The target is centrin, EF-hand protein, 2, from Neopterygii.

Target sequence: MATSPKRPSLGAVAPRKKASPKSELTEEQKQEIREAFELFDTDGSGYIEVKELKVAMRALGFEPKKEEIKKMIAEVDKEATGKISFTDFLSVMTQKMAEKDSKEEILKAFRLFDDDETGKISFRNLKRVAKELGENLTDEELQEMIDEADRDGDGEVNQQEFLRIMKKTSLY

Starting minibinder: MSEEEVEEIMKELRIKMPWAELFLKILQKEIEEDDDYDEEETRRKMKRLEEIFERFKEKFMRRIRRAREKKEKQ

Every structure and binding effect described here is computed, not measured.

The first step, I15R/F23Q/K25E, alters the binder's first helix. I15 touches target E148, F23 nestles among target I106, A109, M166, L171 and Y172, and K25 pairs with target E135. This binder is predicted to greatly underperform the parent, meaning the best design so far, which stays unchanged until bettered. No reliable pose emerges, but lost aromatic packing and charge repulsion are plausible causes.

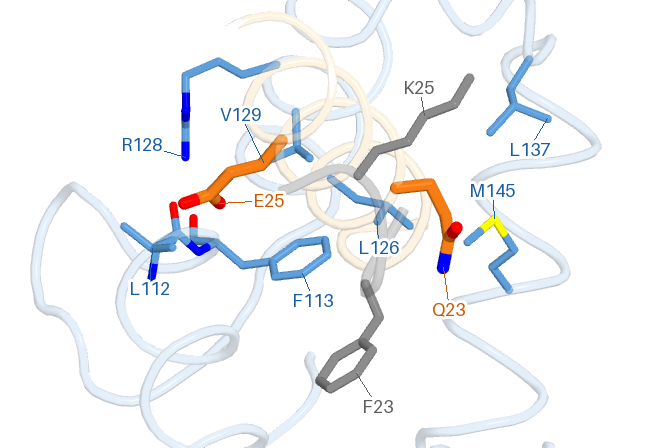
F23Q/K25E overlaid on the parent's pose, with old side chains gray, new ones orange, and target residues including F113, V129 and L137 blue. Dashes in these pictures mark polar contacts in a single prediction; the discussion ignores those that don't recur across predictions.

In R14Q/K45L/I52A, R14 grazes target E144, while on the second helix K45 lies near target K108 and I52 rests against target L171 and Y172. Together, the mutations severely compromise predicted affinity. The pose is uncertain, though alanine may be too small to cover those last two residues.

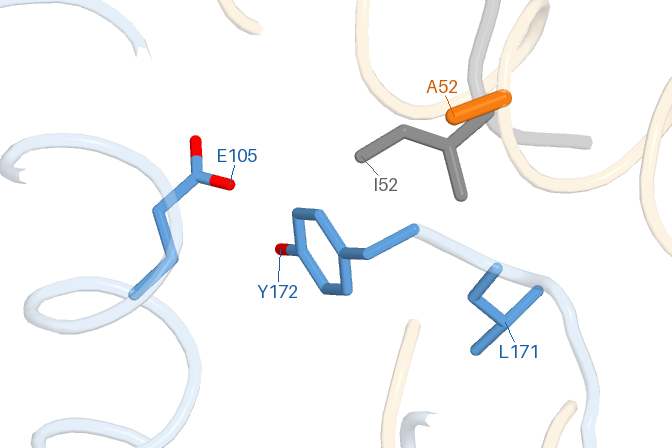
I52A overlaid on the parent's pose beside target E105, L171 and Y172.

I15V/A20V/R48E changes I15 beside target E148, A20 against target T169 and L171, and R48, which forms a salt bridge with target E105. The modelled interface is likely worse than the parent's. Its geometry is unresolved, but glutamate would presumably repel target E105.

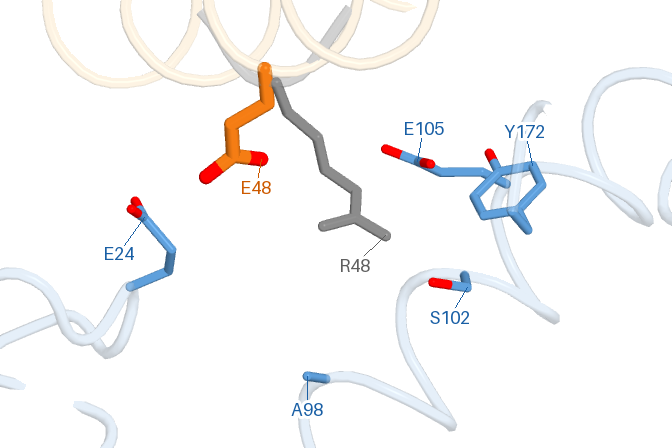
R48E overlaid on the parent's pose near target S102 and E105.

K16L/I26L/K29L replaces K16, hydrogen-bonded to the backbone of target K168; I26, against target L112, F113 and V129; and K29, paired with target E132. Relative to the parent, computed binding is worse. The binder shifts, L16 and L26 add contacts with target I165 and L133 respectively, and L29 cannot keep the salt bridge, a loss that may outweigh the added packing.

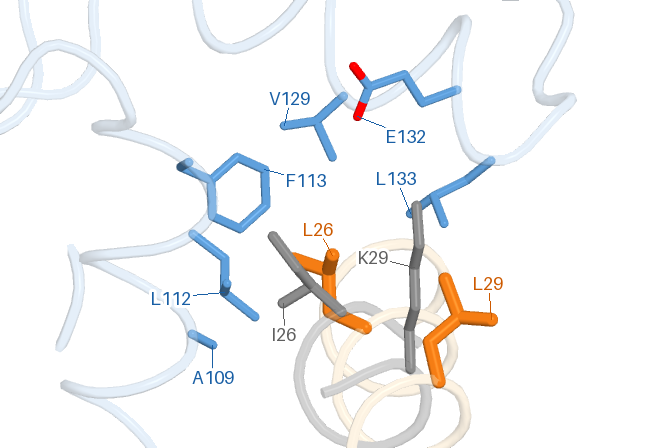
I26L/K29L with target L112, V129, E132 and L133.

Next, A20Q/K25R/E30R alters A20, against target T169 and L171; K25, paired with target E135; and E30, against target K108 and L112. The binder is expected to fall far short of the parent. Without a dependable pose, crowding at position 20 and repulsion between R30 and target K108 remain conjectures.

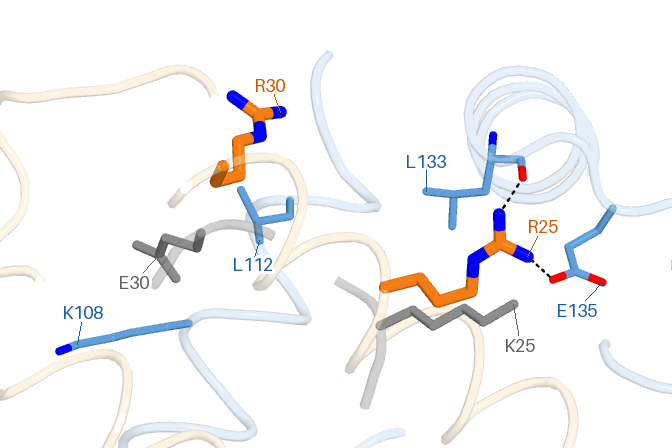
K25R/E30R with target K108, L112, L133 and E135.

L24S/R44E/K45M involves peripheral residues: L24 and R44 brush target L171 and T26 respectively, and K45 neighbours target K108. Predicted affinity is badly compromised. No pose is well defined, and such slight original contacts do not explain the loss.

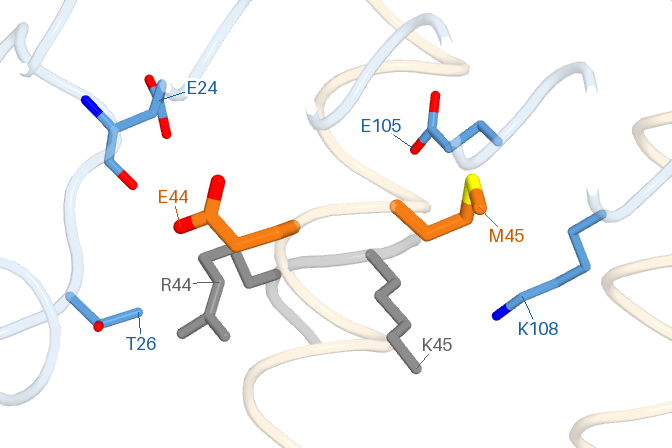
R44E/K45M overlaid on the parent's pose near target T26, E105 and K108.

In E30D/I52M/K70A, E30 lies against target K108 and L112, I52 meets target L171 and Y172, and K70 has no lasting contact. The modelled interface is likely far better than the parent's, and all three mutations carry forward. D30 now forms a salt bridge with target K108, while M52 keeps both partners. The shorter acid may align better and flexible methionine may fit more closely, but their contributions cannot be separated.

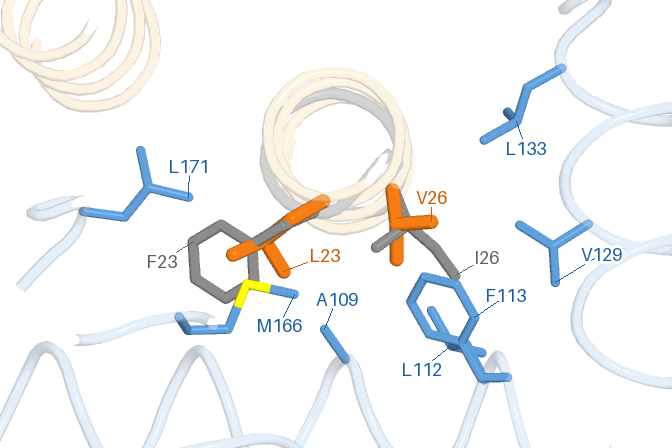

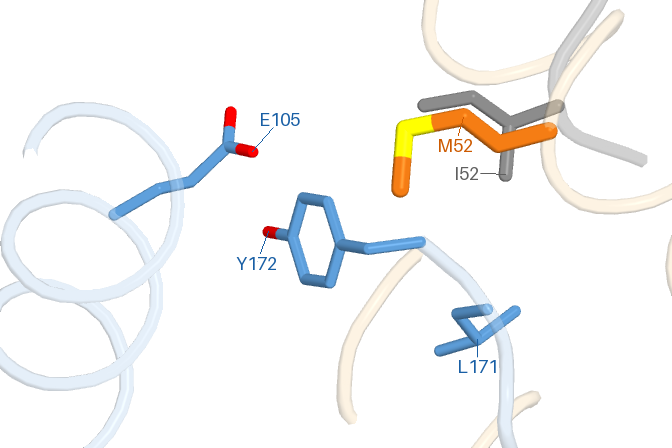

I52M with target E105, L171 and Y172, the old binder overlaid on the new pose.

P18F/L49R/R55F changes P18, against target L137 and M145; L49, grazing target E105; and R55, near target K22. Against the new parent, computed binding is far worse. The pose shifts, F18 adds target E141, and R49 takes over R48's salt bridge to target E105. Accommodating arginine in place of leucine may disturb the binder's seating.

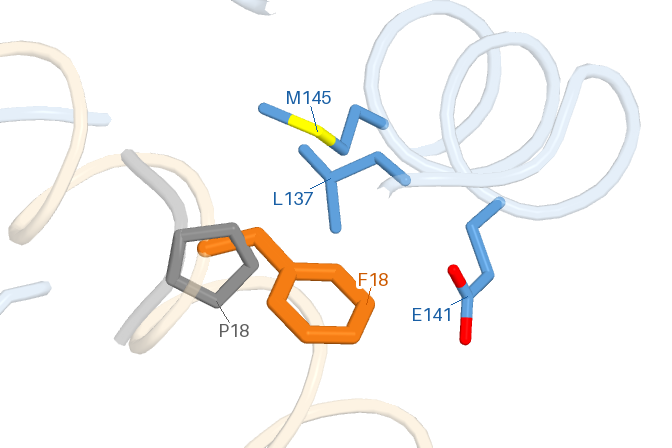
P18F with target L137, E141 and M145.

In L22I/E50I/E58A, only L22 steadily touches the target, at F113, A130, L133 and E135. The binder is predicted to underperform the parent by a wide margin. I22 keeps just target F113 and L133, suggesting that branching near the backbone fits poorly, although removing two charges could also matter.

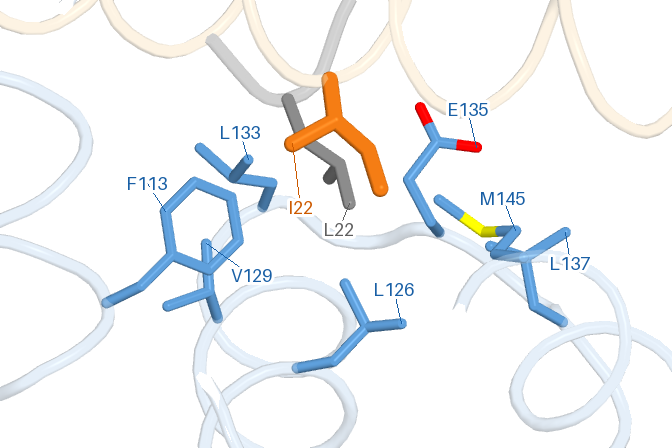
L22I with target F113, L133 and E135.

I9M/K16L/P18F replaces I9, which has no steady contact; K16, against target K168 and T169; and P18, against target L137 and M145. Predicted affinity improves, and this becomes the parent. L16 gives up a backbone hydrogen bond but reaches target I165, F18 adds target E141, and binder E12 pairs with target K168. Broader packing probably helps. K16L and P18F each appeared in an unfavorable step, so the accompanying mutations seem to matter.

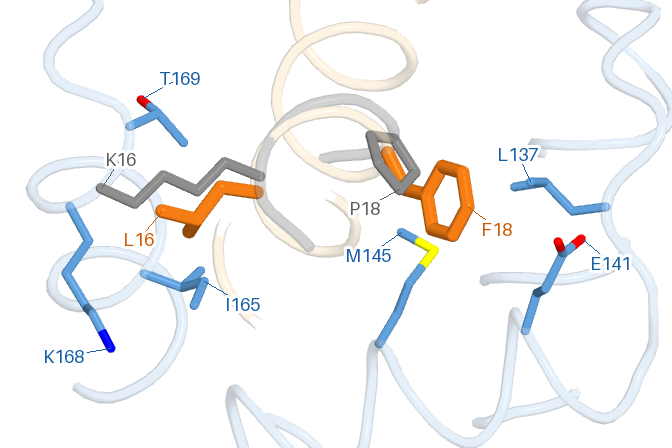
K16L/P18F with target L137, E141, M145, I165 and K168.

K29Q/D30N/M52Q puts amides at K29 and D30, paired respectively with target E132 and K108, and at M52, against target L171 and Y172. The modelled interface is likely much worse than the parent's. Both salt bridges vanish, as does R48's, and Q52 trades packing for a hydrogen bond to the backbone of target S170, apparently poor compensation.

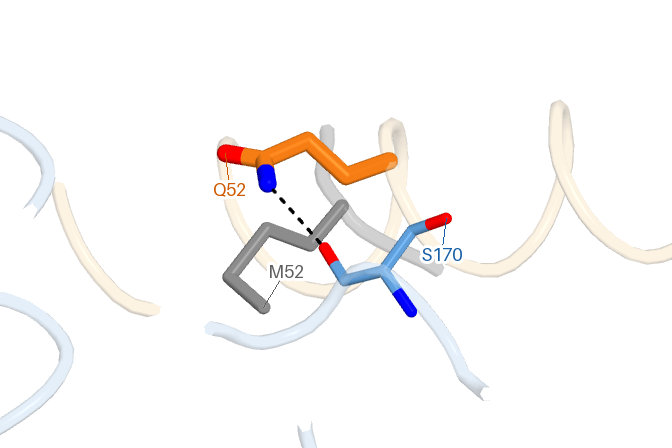
M52Q with target S170, the old binder overlaid on the new pose.

R14E/L16R/F23L alters R14, now paired with target E144; L16, against target I165, K168 and T169; and F23 in its hydrophobic pocket. Compared with the parent, computed binding is far worse. In a shifted pose, E14 approaches target E141 and R16 target K168, while L23 loses target L171 and Y172. Like-charge repulsion and lost packing probably combine.

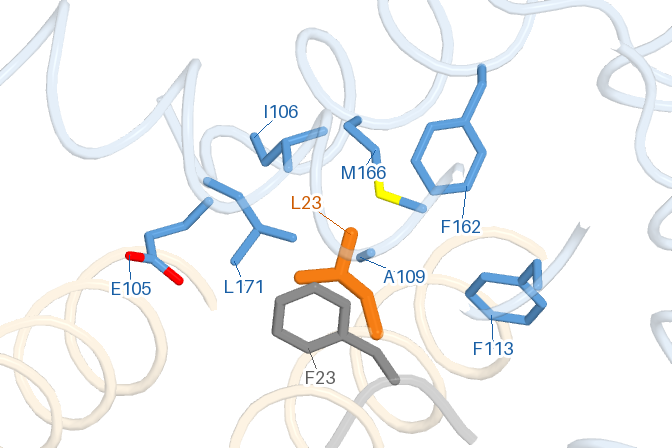
F23L with target I106, A109, F162, M166 and L171.

In K11N/L16D/W19T, K11 skims target E144 and L16 adjoins target K168. W19 sits among target F113, L126, M145, A149, F162 and I165, hydrogen-bonding to the M145 backbone. The binder is expected to trail the parent badly. Its placement is uncertain, but threonine could hardly fill tryptophan's pocket.

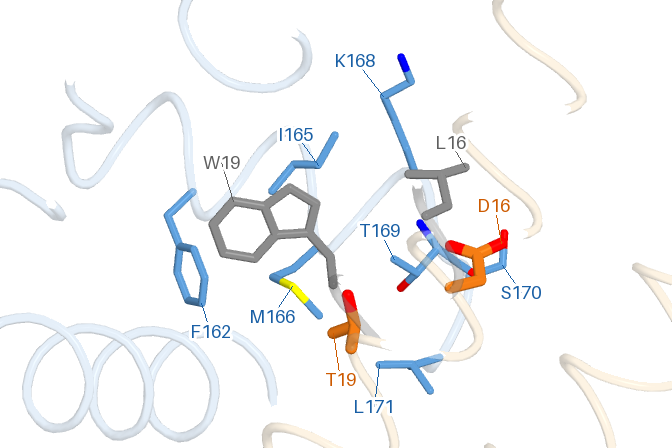
L16D/W19T overlaid on the parent's pose near target F162, I165 and K168.

F23A/L27V/R48W changes the pocket residue F23; L27, against target E105 and A109; and R48, paired with target E105. Predicted affinity drops sharply. A23 retains only target M166, and W48 exchanges the salt bridge for contacts with target P21, S102 and E105, which seem unable to offset an emptied pocket.

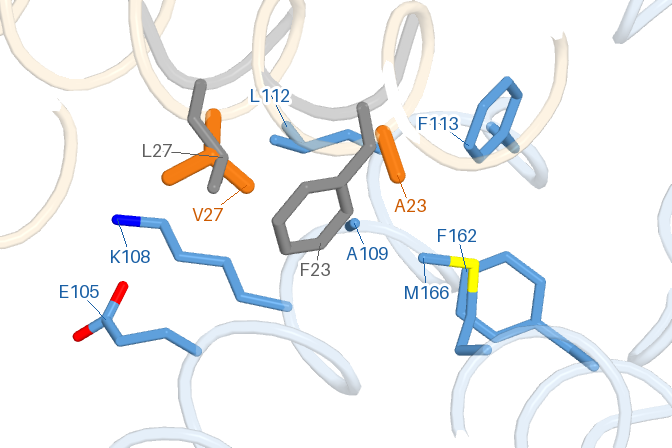
F23A/L27V with target E105, A109 and M166.

L16I/F18V/E21D alters L16, against target I165, K168 and T169; F18, against target L137, E141 and M145; and E21, near target E135. The modelled interface is likely far poorer than the parent's. I16 loses target I165, V18 loses target E141, and D21 still faces a like charge. All three replacements also favor helices less, which may contribute.

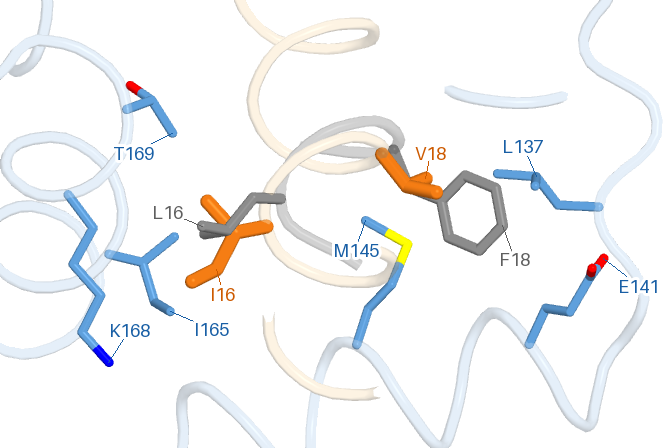
L16I/F18V with target L137, E141, M145 and I165.

In I26N/K59R/R63K, I26 covers target L112, F113 and V129, K59 hydrogen-bonds to the backbone of target S170, and R63 grazes target K168 and T169. Computed binding is far below the parent's. No trustworthy pose results, though a polar amide on a hydrophobic patch is a plausible cause.

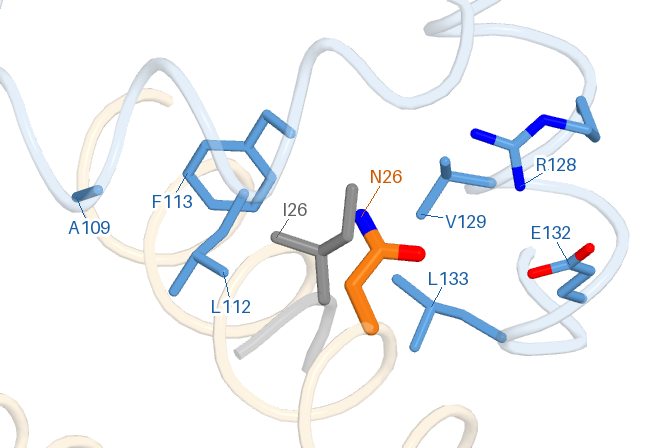
I26N with target L112, F113 and V129.

F18N/F23Y/I26L changes F18, against target L137, E141 and M145; F23, in the pocket bordered by target Y172; and I26, against target L112, F113 and V129. The binder is predicted to roughly match the parent, which is retained. N18 keeps only target M145, Y23 adds target F162 and a hydrogen bond to target Y172, and L26 preserves its position's contacts. Gains at 23 may balance losses at 18.

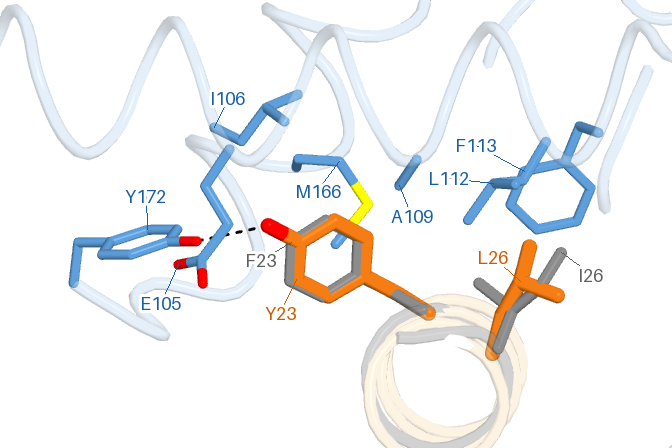
F23Y/I26L with target I106, L112, F113, M166 and Y172.

The best design overall carries I9M/K16L/P18F/E30D/I52M/K70A and is predicted to bind far better than the start, through a confidently modelled interface.

Final sequence: MSEEEVEEMMKELRILMFWAELFLKILQKDIEEDDDYDEEETRRKMKRLEEMFERFKEKFMRRIRRAREAKEKQ

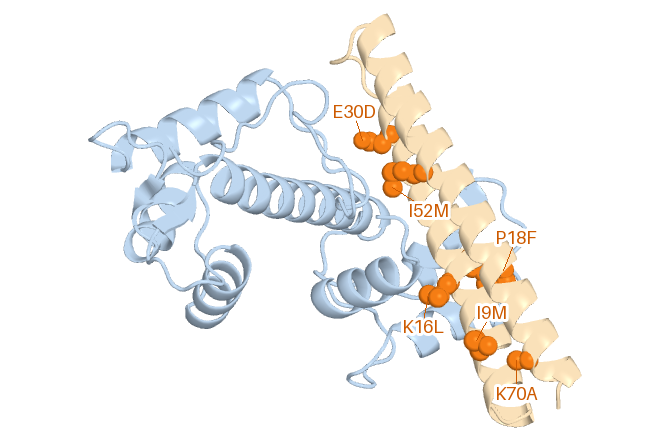
The final complex, with the target pale blue, the binder pale orange and side chains differing from the start as orange spheres.

The predictions favor a first helix that presents a large hydrophobic face: tryptophan at 19, leucine at 22, phenylalanine or tyrosine at 23, and isoleucine or leucine at 26. Binder L16 and F18 extend this face, although 18 appears more tolerant, and position 20 seems best kept small. On the second helix, M52 and F56 cover target L171.

Around this core, they favor complementary charges, with binder K25, K29, D30 and R48 facing target E135, E132, K108 and E105 respectively. They disfavor small or polar aliphatic side chains in the core, and neutralizing or reversing those charges. Because every step combines mutations, each positional preference remains an inference.